# Nanobody mutations against an Rrf2 family transcriptional regulator

The target was an Rrf2 family transcriptional regulator from a Bacteroidota bacterium, possibly just one domain of it.

Target sequence: MRLSKTSEYALRVLSFMINSDMQVFSAKYLIETLGVPDKYLRKLMTDLSKNGFIRSMQGRDGGYTFAKNANKIYISQVIEAVEGMDRYKGCIMGFGECSDDNPCSLHENYAPIKDQLINFLSTTAISELKSTNVLKF

Starting nanobody, numbered sequentially along the chain: QVQLVESGGGLVRPGGSLRLSCAASGSDSIFNLMGWYRQAPGKQRELVARIWDDGDPNYADSVKGRFTISRDNAKNAVYLQMNSLKPEDTAVYYCNALLFPDDVSEYWGQGTQVTVSS

The two are predicted to dock like this:
């Protein structure tokens, strides 16, 4: 299972911000430090801002900061903000959404695994990414 | 003009306590986030503790269990109770505040010295 590049970058940027002693982070600083392409950074920060996770500061010395405590922001909320959760609710066979009312051939064996993944993403705050190596290694 | 003024710093022995205060003036709005940063000589400024306008705090791992941050929204003030002080806590402590009108406005105090030494 694989996150989109936008979700991957979103989590990497947020993890870096959580592990930093800084409060306000410029776009230039984030791009240069993390190697995130400018267009991905601006898109993900726009999406996170619309969802109330990030605020921006205007001006030449502007930047980004958390809009709420990171211990109240969950991984599933970040994914929802930047791409949506639909790919994690789908059938392992790729037939769209499987459910108990519309099962595919693998639904009974896969559904518990999918539910555990969704639960993990929904109960894990991004503050738990502290001490994660956020450099591209 | 928004101004942040720190007080309560000083010299204290290891194991002692200090209480830092920071009062804001020049703003009718409650700050969305207030906090304390510190900078030891030759080191980068680092977060100590911060507290959101709903009273929810964050602490650096190095101070958890020893320091307690609090705020008084009516006075636009933030406090840091520092207990069980160690020589490693020696630094200039800076008050910081964020205000979210349309964009973030960030304010810093001038700093207060805390020295923990025998």
């Amino acid at each position: 299972m694989r996150l989109s590049k936008t979700s991957e970058y979103a989590l990497r940027v947020l993890s870096f911000m959580i592990n930093s002693d800084m409060q306000v982070f410029s776009a230039k600083y984030l791009i240069e430090t993390l190697g995130v392409p400018d267009k991905y950074l601006r898109k993900l920060m726009t999406d996170l801002s619309k969802n109330g996770f990030i605020r921006s500061m205007q001006g030449r010395d502007g930047g980004y900061t958390f809009a709420k405590n990171a211990n109240k922001i969950y991984i599933s909320q970040v994914i929802e903000a930047v791409e949506g959760m639909d790919r994690y609710k789908g059938c392992i066979m790729g037939f769209g959404e499987c459910s108990d009312d519309n099962p595919c051939s693998l639904h009974e064996n896969y559904a518990p695994i999918k539910d555990q993944l969704i639960n993990f993403l929904s109960t894990t705050a991004i503050s738990e990414l502290k001490s994660t190596n956020v450099l591209k290694f | 003009q928004v101004q942040l003024v720190e007080s309560g710093g000083g010299l204290v022995r290891p194991g002692g306590s200090l209480r830092l205060s920071c009062a804001a003036s020049g703003s009718d709005s409650i700050f969305n986030l207030m906090g304390w940063y510190r900078q030891a000589p030759g080191k980068q400024r680092e977060l100590v503790a911060r507290i959101w306008d709903d009273g929810d705090p964050n602490y650096a791992d190095s101070v958890k269990g020893r320091f307690t941050i609090s705020r008084d929204n009516a006075k636009n003030a933030v406090y840091l109770q520092m207990n069980s002080l160690k020589p490693e806590d020696t630094a200039v402590y800076y008050c910081n505040a964020l205000l979210f009108p349309d964009d973030v406005s960030e304010y810093w105090g001038q700093g207060t010295q805390v020295t923990v030494s025998s």

Every structure and outcome here reflects a model's prediction, not a laboratory measurement.

## Mutant 1: L33V, D56E, N96G, F100P

Were the binder to take on L33V, D56E, N96G and F100P, the predicted result would be a large loss of binding against the starting design, our initial baseline. On the target, N96 had hydrogen-bonded to Q23, L33 had grazed that glutamine, and F100 had rested on R55, T65 and A67. The binder's D56 had hydrogen-bonded to the target's N69 and formed a salt bridge with K72. The mutant could not be placed reliably, and no single mutation could be blamed.

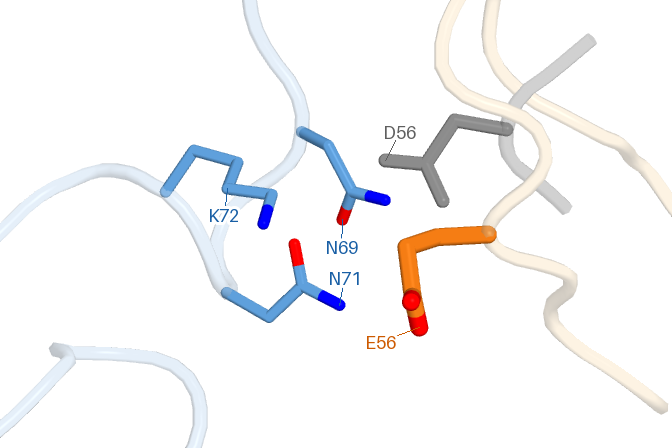
D56E beside the target's N69, N71 and K72, with the old side chain gray, the new one orange and target residues blue. Here and below, any dashes link polar atoms that lie close in one sampled model; some don't hold up in repeat predictions, and the text doesn't count them.

## Mutant 2: R50Y

R50Y sharply reduced predicted binding relative to the baseline. R50, in CDR2, had hydrogen-bonded to Q23 on a target loop, and without it no convincing complex emerged. Tyrosine can hydrogen-bond too, but I suspect its rigid ring could not reproduce the reach and geometry of arginine.

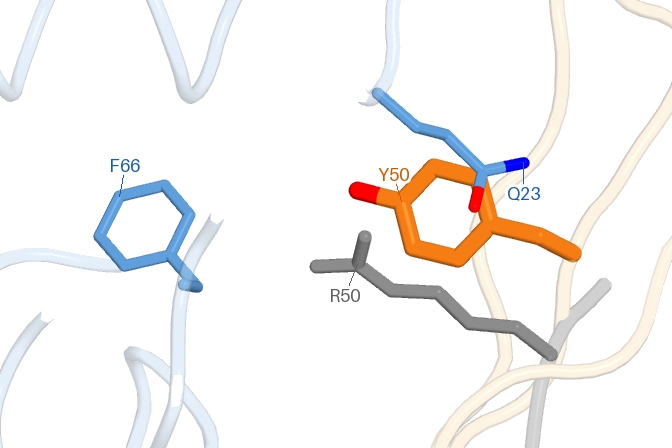
R50Y with the target's Q23 and F66.

## Mutant 3: L33I, R50Q, N58L, F100I

Together, L33I, R50Q, N58L and F100I made the nanobody a far poorer predicted binder than the baseline. Leucine could not supply the hydrogen bond from CDR2's N58 to the target's N69. Glutamine shortened the side chain reaching for the target's Q23, and F100 lost its ring. With the binding mode now uncertain, these costs could not be separated.

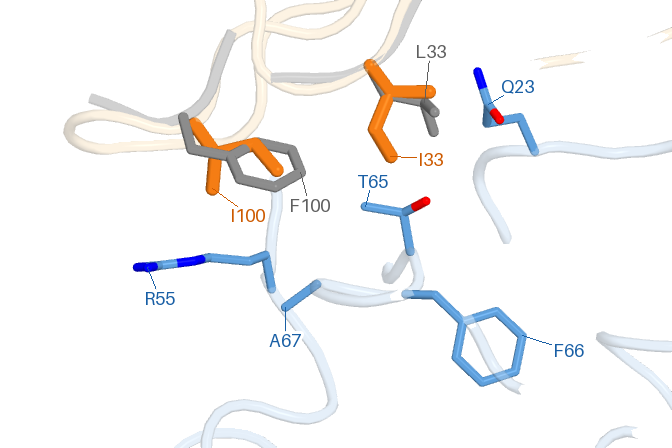
F100I and L33I, overlaid on the earlier pose, near the target's Q23, R55, T65 and A67.

## Mutant 4: R50H, L98T, F100W, E106S

According to the model, R50H, L98T, F100W and E106S likely weakened binding greatly. The binder's R50, L98 and, marginally, E106 had all met the target's Q23, so this set disturbed that residue's surroundings from several sides while enlarging the ring at position 100. No dependable pose remained to show which mattered.

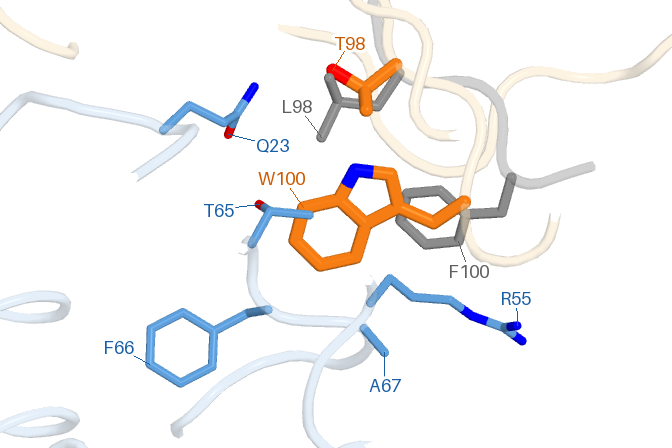
F100W and L98T, overlaid on the earlier pose, near the target's Q23, R55, T65 and A67.

## Mutant 5: W52F, F100L

W52F with F100L left the predicted hold on the target much looser than the baseline's. W52, in CDR2, had lain across the target's F66, A67, K68 and N69, while F100, in CDR3, covered the adjoining patch. Both replacements were hydrophobic but smaller, and the lost surface may explain why the model could not settle on a complex.

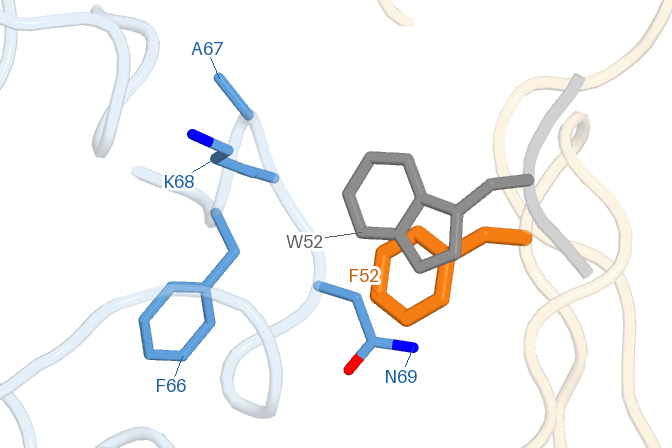
W52F against the target's F66, A67, K68 and N69.

## Mutant 6: W52F

With W52F alone, the predicted result was again a large loss of binding, and the pose was unresolved. An aromatic ring as such was therefore not enough. Tryptophan's two fused rings probably spanned the target's F66 to N69, where a strand runs into a loop, in a way that one ring could not.

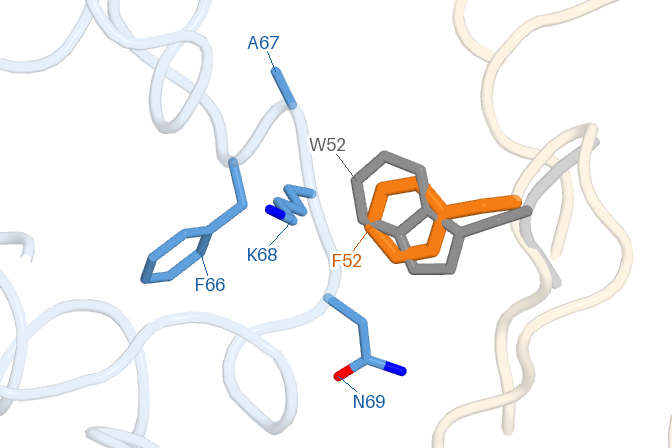
The single mutation W52F beside target residues F66 through N69.

## Mutant 7: W52L

What W52L did to predicted binding was reduce it severely. Leucine kept the position greasy but offered no broad, flat face to the target's F66 to N69, and the nanobody had no reliable placement. As with phenylalanine, size and shape seemed to matter beyond hydrophobicity.

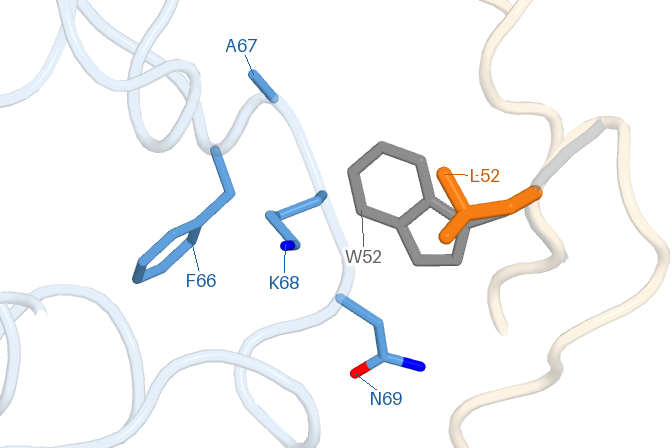
W52L, overlaid on the earlier pose, beside target residues F66 through N69.

## Mutant 8: D56Y, N58S

Relative to the baseline, D56Y and N58S made a much poorer predicted binder. Both original CDR2 residues had hydrogen-bonded to the target's N69, and D56 had also paired with K72. Tyrosine may have been too bulky for this loop, or serine at 58 too short to reach it, but the uncertain structure could not distinguish these possibilities.

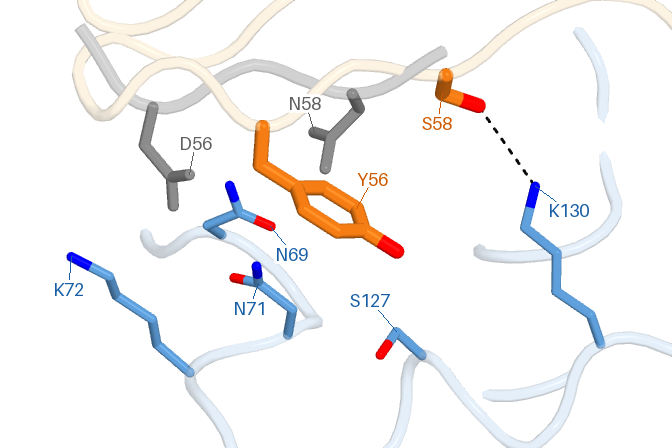
D56Y and N58S near the target's N69, N71 and K72.

## Mutant 9: D28S, W52F, F100V, V104I

The model suggested that D28S, W52F, F100V and V104I greatly diminished binding. D28, in CDR1, had made no consistent target contact, whereas V104, in CDR3, had nestled against the target's R55, M57 and T65. W52F had already sufficed to unsettle the complex, so the same result here said little about the other mutations.

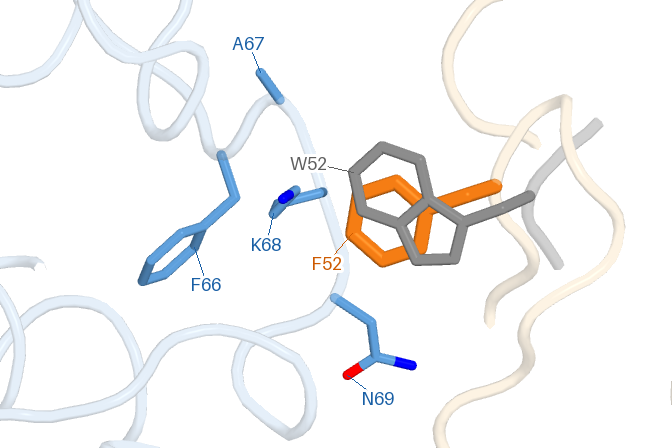
W52F in this combination, with the target's F66, A67, K68 and N69.

## Mutant 10: L98T

L98T left the modelled grip far looser than the baseline's. This CDR3 leucine had leaned on the target's Q23, and with threonine no trustworthy pose was found. Although glutamine ends in a polar amide, its stem is hydrocarbon, and a short, polar threonine presumably covered it less well.

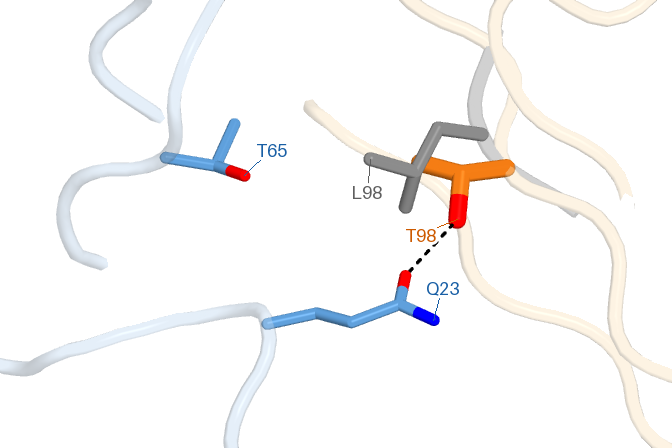
L98T with the target's Q23 and T65.

## Mutant 11: F100L, D103A

Giving the binder F100L and D103A brought a large predicted loss of binding. F100 had covered the target's R55, T65 and A67, and D103 had rested against Q58. Trimming both CDR3 side chains left the pose in doubt. The phenyl ring was a plausible loss, but its effect was not isolated.

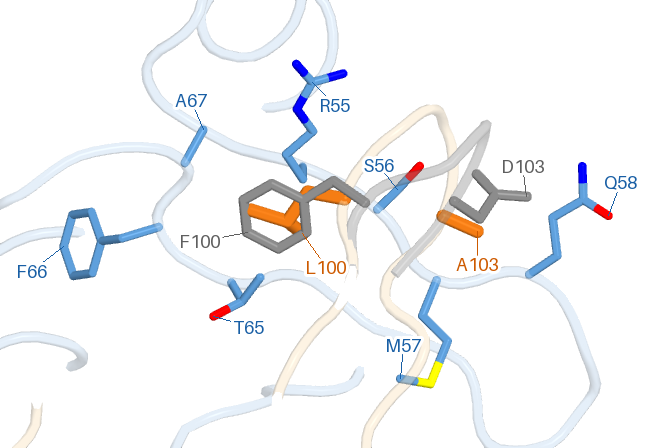
F100L and D103A, overlaid on the earlier pose, near the target's R55, Q58, T65 and A67.

## Mutant 12: V104H

V104H did essentially nothing to predicted binding, and the baseline was retained. Valine had sat against the target's R55, M57 and T65, with a main-chain hydrogen bond to S56, while histidine made no lasting contact. Apparently this part of CDR3 could let go at little cost, so a well-connected residue need not be an essential one.

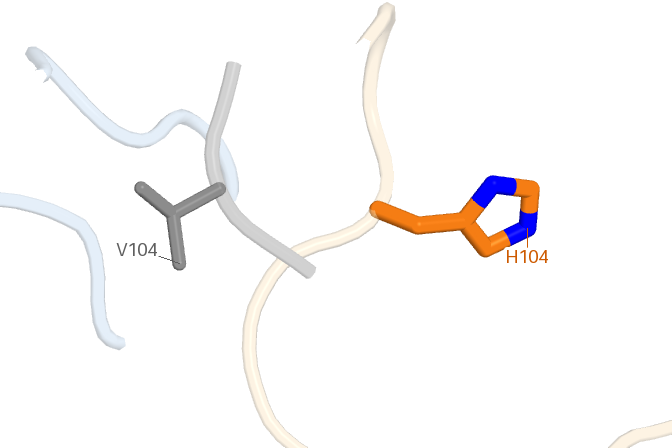
V104H, with the old binder overlaid on the new pose and no target residue near enough to draw.

## Mutant 13: R50N, P57L, N58R, L98V

R50N, P57L, N58R and L98V made the nanobody a far poorer predicted binder, with no well-defined pose. Binder positions 50 and 98 both shrank beside the target's Q23. Near the target's N69, a long arginine replaced the hydrogen-bonding N58, and loss of the lightly touching P57 may have loosened CDR2. Any of these could have contributed.

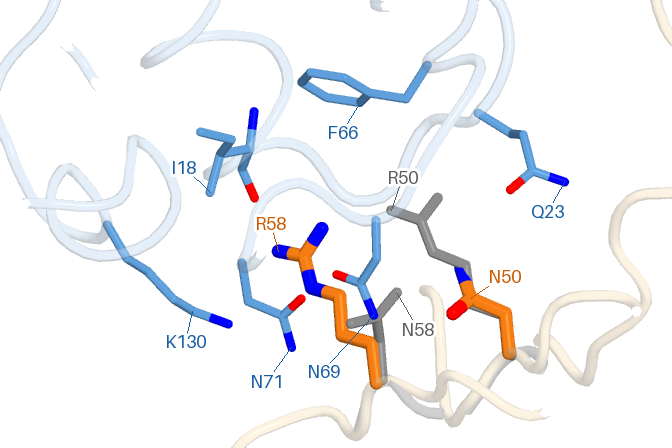
N58R and R50N, overlaid on the earlier pose, near the target's Q23, F66, N69 and N71.

## Mutant 14: L33D, N58D

By the model's account, L33D and N58D likely cut binding drastically, and the complex became uncertain. One put a charge next to the target's Q23. The other kept asparagine's shape but removed its ability to donate a hydrogen bond to the target's N69. Partly burying either carboxylate could have been costly.

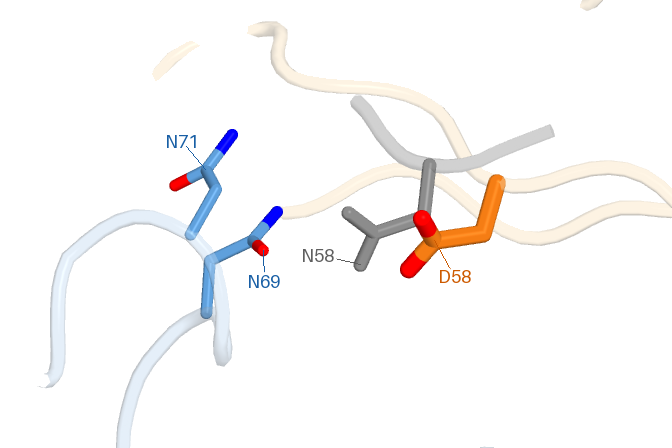
N58D with the target's N69 and N71.

## Mutant 15: L33I, D54A, D103L, E106W

L33I, D54A, D103L and E106W left the predicted hold much looser than the baseline's. Alanine could not form D54's salt bridge to the target's K72, and tryptophan added bulk where E106 had only skimmed the target's Q23, V24 and M57. Without a credible pose, the cause stayed open.

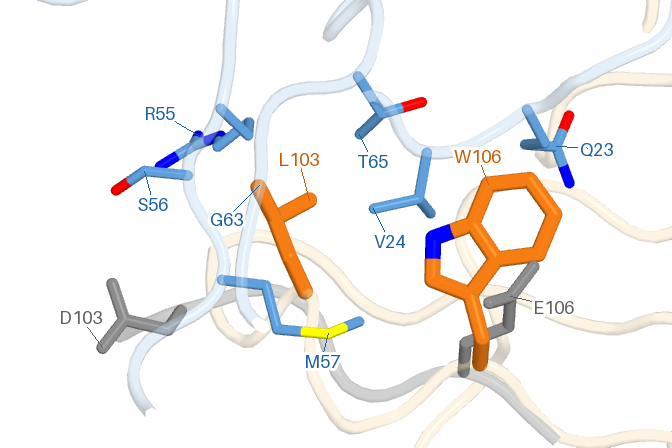
D103L and E106W, overlaid on the earlier pose, near the target's Q23, V24, R55 and M57.

## Mutant 16: L33T, S105G

With L33T and S105G, the predicted result was an improvement in binding, and this mutant became the baseline. In CDR1, threonine hydrogen-bonded to the target's Q23, which leucine had only grazed. G105, like the serine before it, just brushed the target's M57.

The neighbors shifted too. The binder's R50 now lay against Q23, while framework Y37 left Q23 and hydrogen-bonded to the backbone of the target's D21. The binder's L47 backbone also bonded to D21, and its E46 no longer sat close to that like charge. A small, neutral hydroxyl seemed well suited to Q23's amide, though glycine's flexibility may have shared the credit.

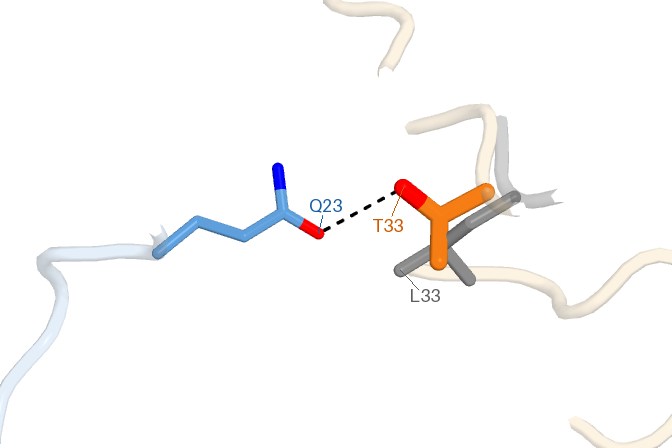
L33T beside the target's Q23.

## Mutant 17: P101N

P101N improved predicted binding greatly over the new baseline and was carried forward on top of L33T and S105G. Both proline and asparagine made only glancing contact with the target's R55, so the contacts did not explain the gain. Removing proline's backbone constraint may have let CDR3 sit more comfortably.

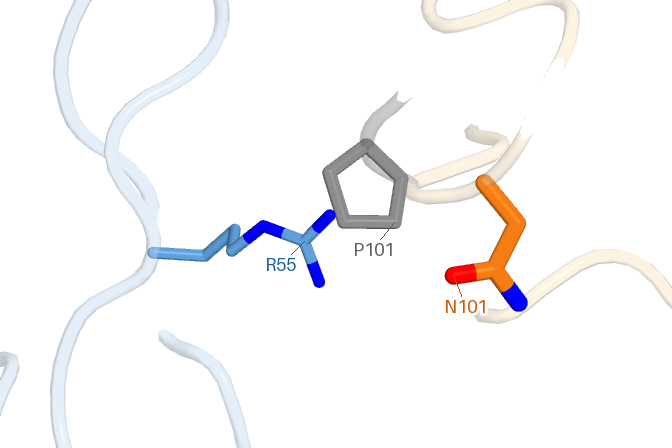
P101N near the target's R55, with the old binder overlaid on the new pose.

## Mutant 18: D28S, D56S, L99K, V104H

Relative to that baseline, D28S, D56S, L99K and V104H made a better predicted binder, and all were kept. S56 preserved the hydrogen bond to the target's N69 but gave up aspartate's bond to N71 and its packing and salt bridge with K72, which the binder's D54 still engaged. H104 traded packing on the target's M57 for faint contact with R60 and D61. K99 skimmed M57 as leucine had, and position 28 still had no consistent contact.

These contacts did not account for the improvement, and no one mutation could be credited. They did suggest that the charge at 56 was dispensable here.

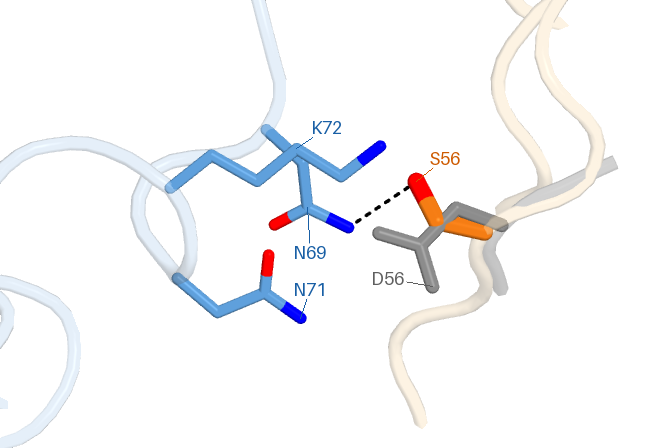
D56S with the target's N69, N71 and K72.

## The overall best design

Mutant 18 was the best overall, carrying D28S, L33T, D56S, L99K, P101N, V104H and S105G. It was predicted to bind far better than the start, with a confidently modelled interface.

Final sequence: QVQLVESGGGLVRPGGSLRLSCAASGSSSIFNTMGWYRQAPGKQRELVARIWDDGSPNYADSVKGRFTISRDNAKNAVYLQMNSLKPEDTAVYYCNALKFNDDHGEYWGQGTQVTVSS

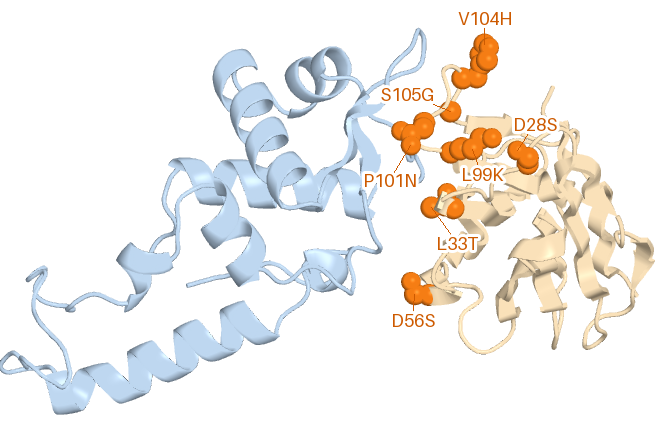
The final complex, with the target pale blue, the binder pale orange and side chains that differ from the start as orange spheres.

## What this target wants from a binder

The predictions favored surrounding the target's Q23 with hydrogen-bonding partners, finally the binder's T33, R50, N96 and E106, with L98 providing hydrophobic cover. Framework Y37 and the L47 backbone held the nearby target residue D21.

They also favored broad aromatic surfaces: W52 over the target's F66 to N69, and F100 over its R55, T65 and A67. The case for F100 was weaker, since it was never mutated alone. Next door, asparagine was preferred to proline at 101, and in the final model it hydrogen-bonded to R55.

The target's N69 to K72 loop suited short polar side chains, with the binder's S56 and N58 bonding to N69 and D54 pairing with K72. Binder position 104 was forgiving.

The clearest changes to avoid were R50Y, W52F, W52L and L98T, each enough alone to cause a large predicted loss. At these positions the models favored keeping arginine, tryptophan and leucine, even over seemingly conservative replacements.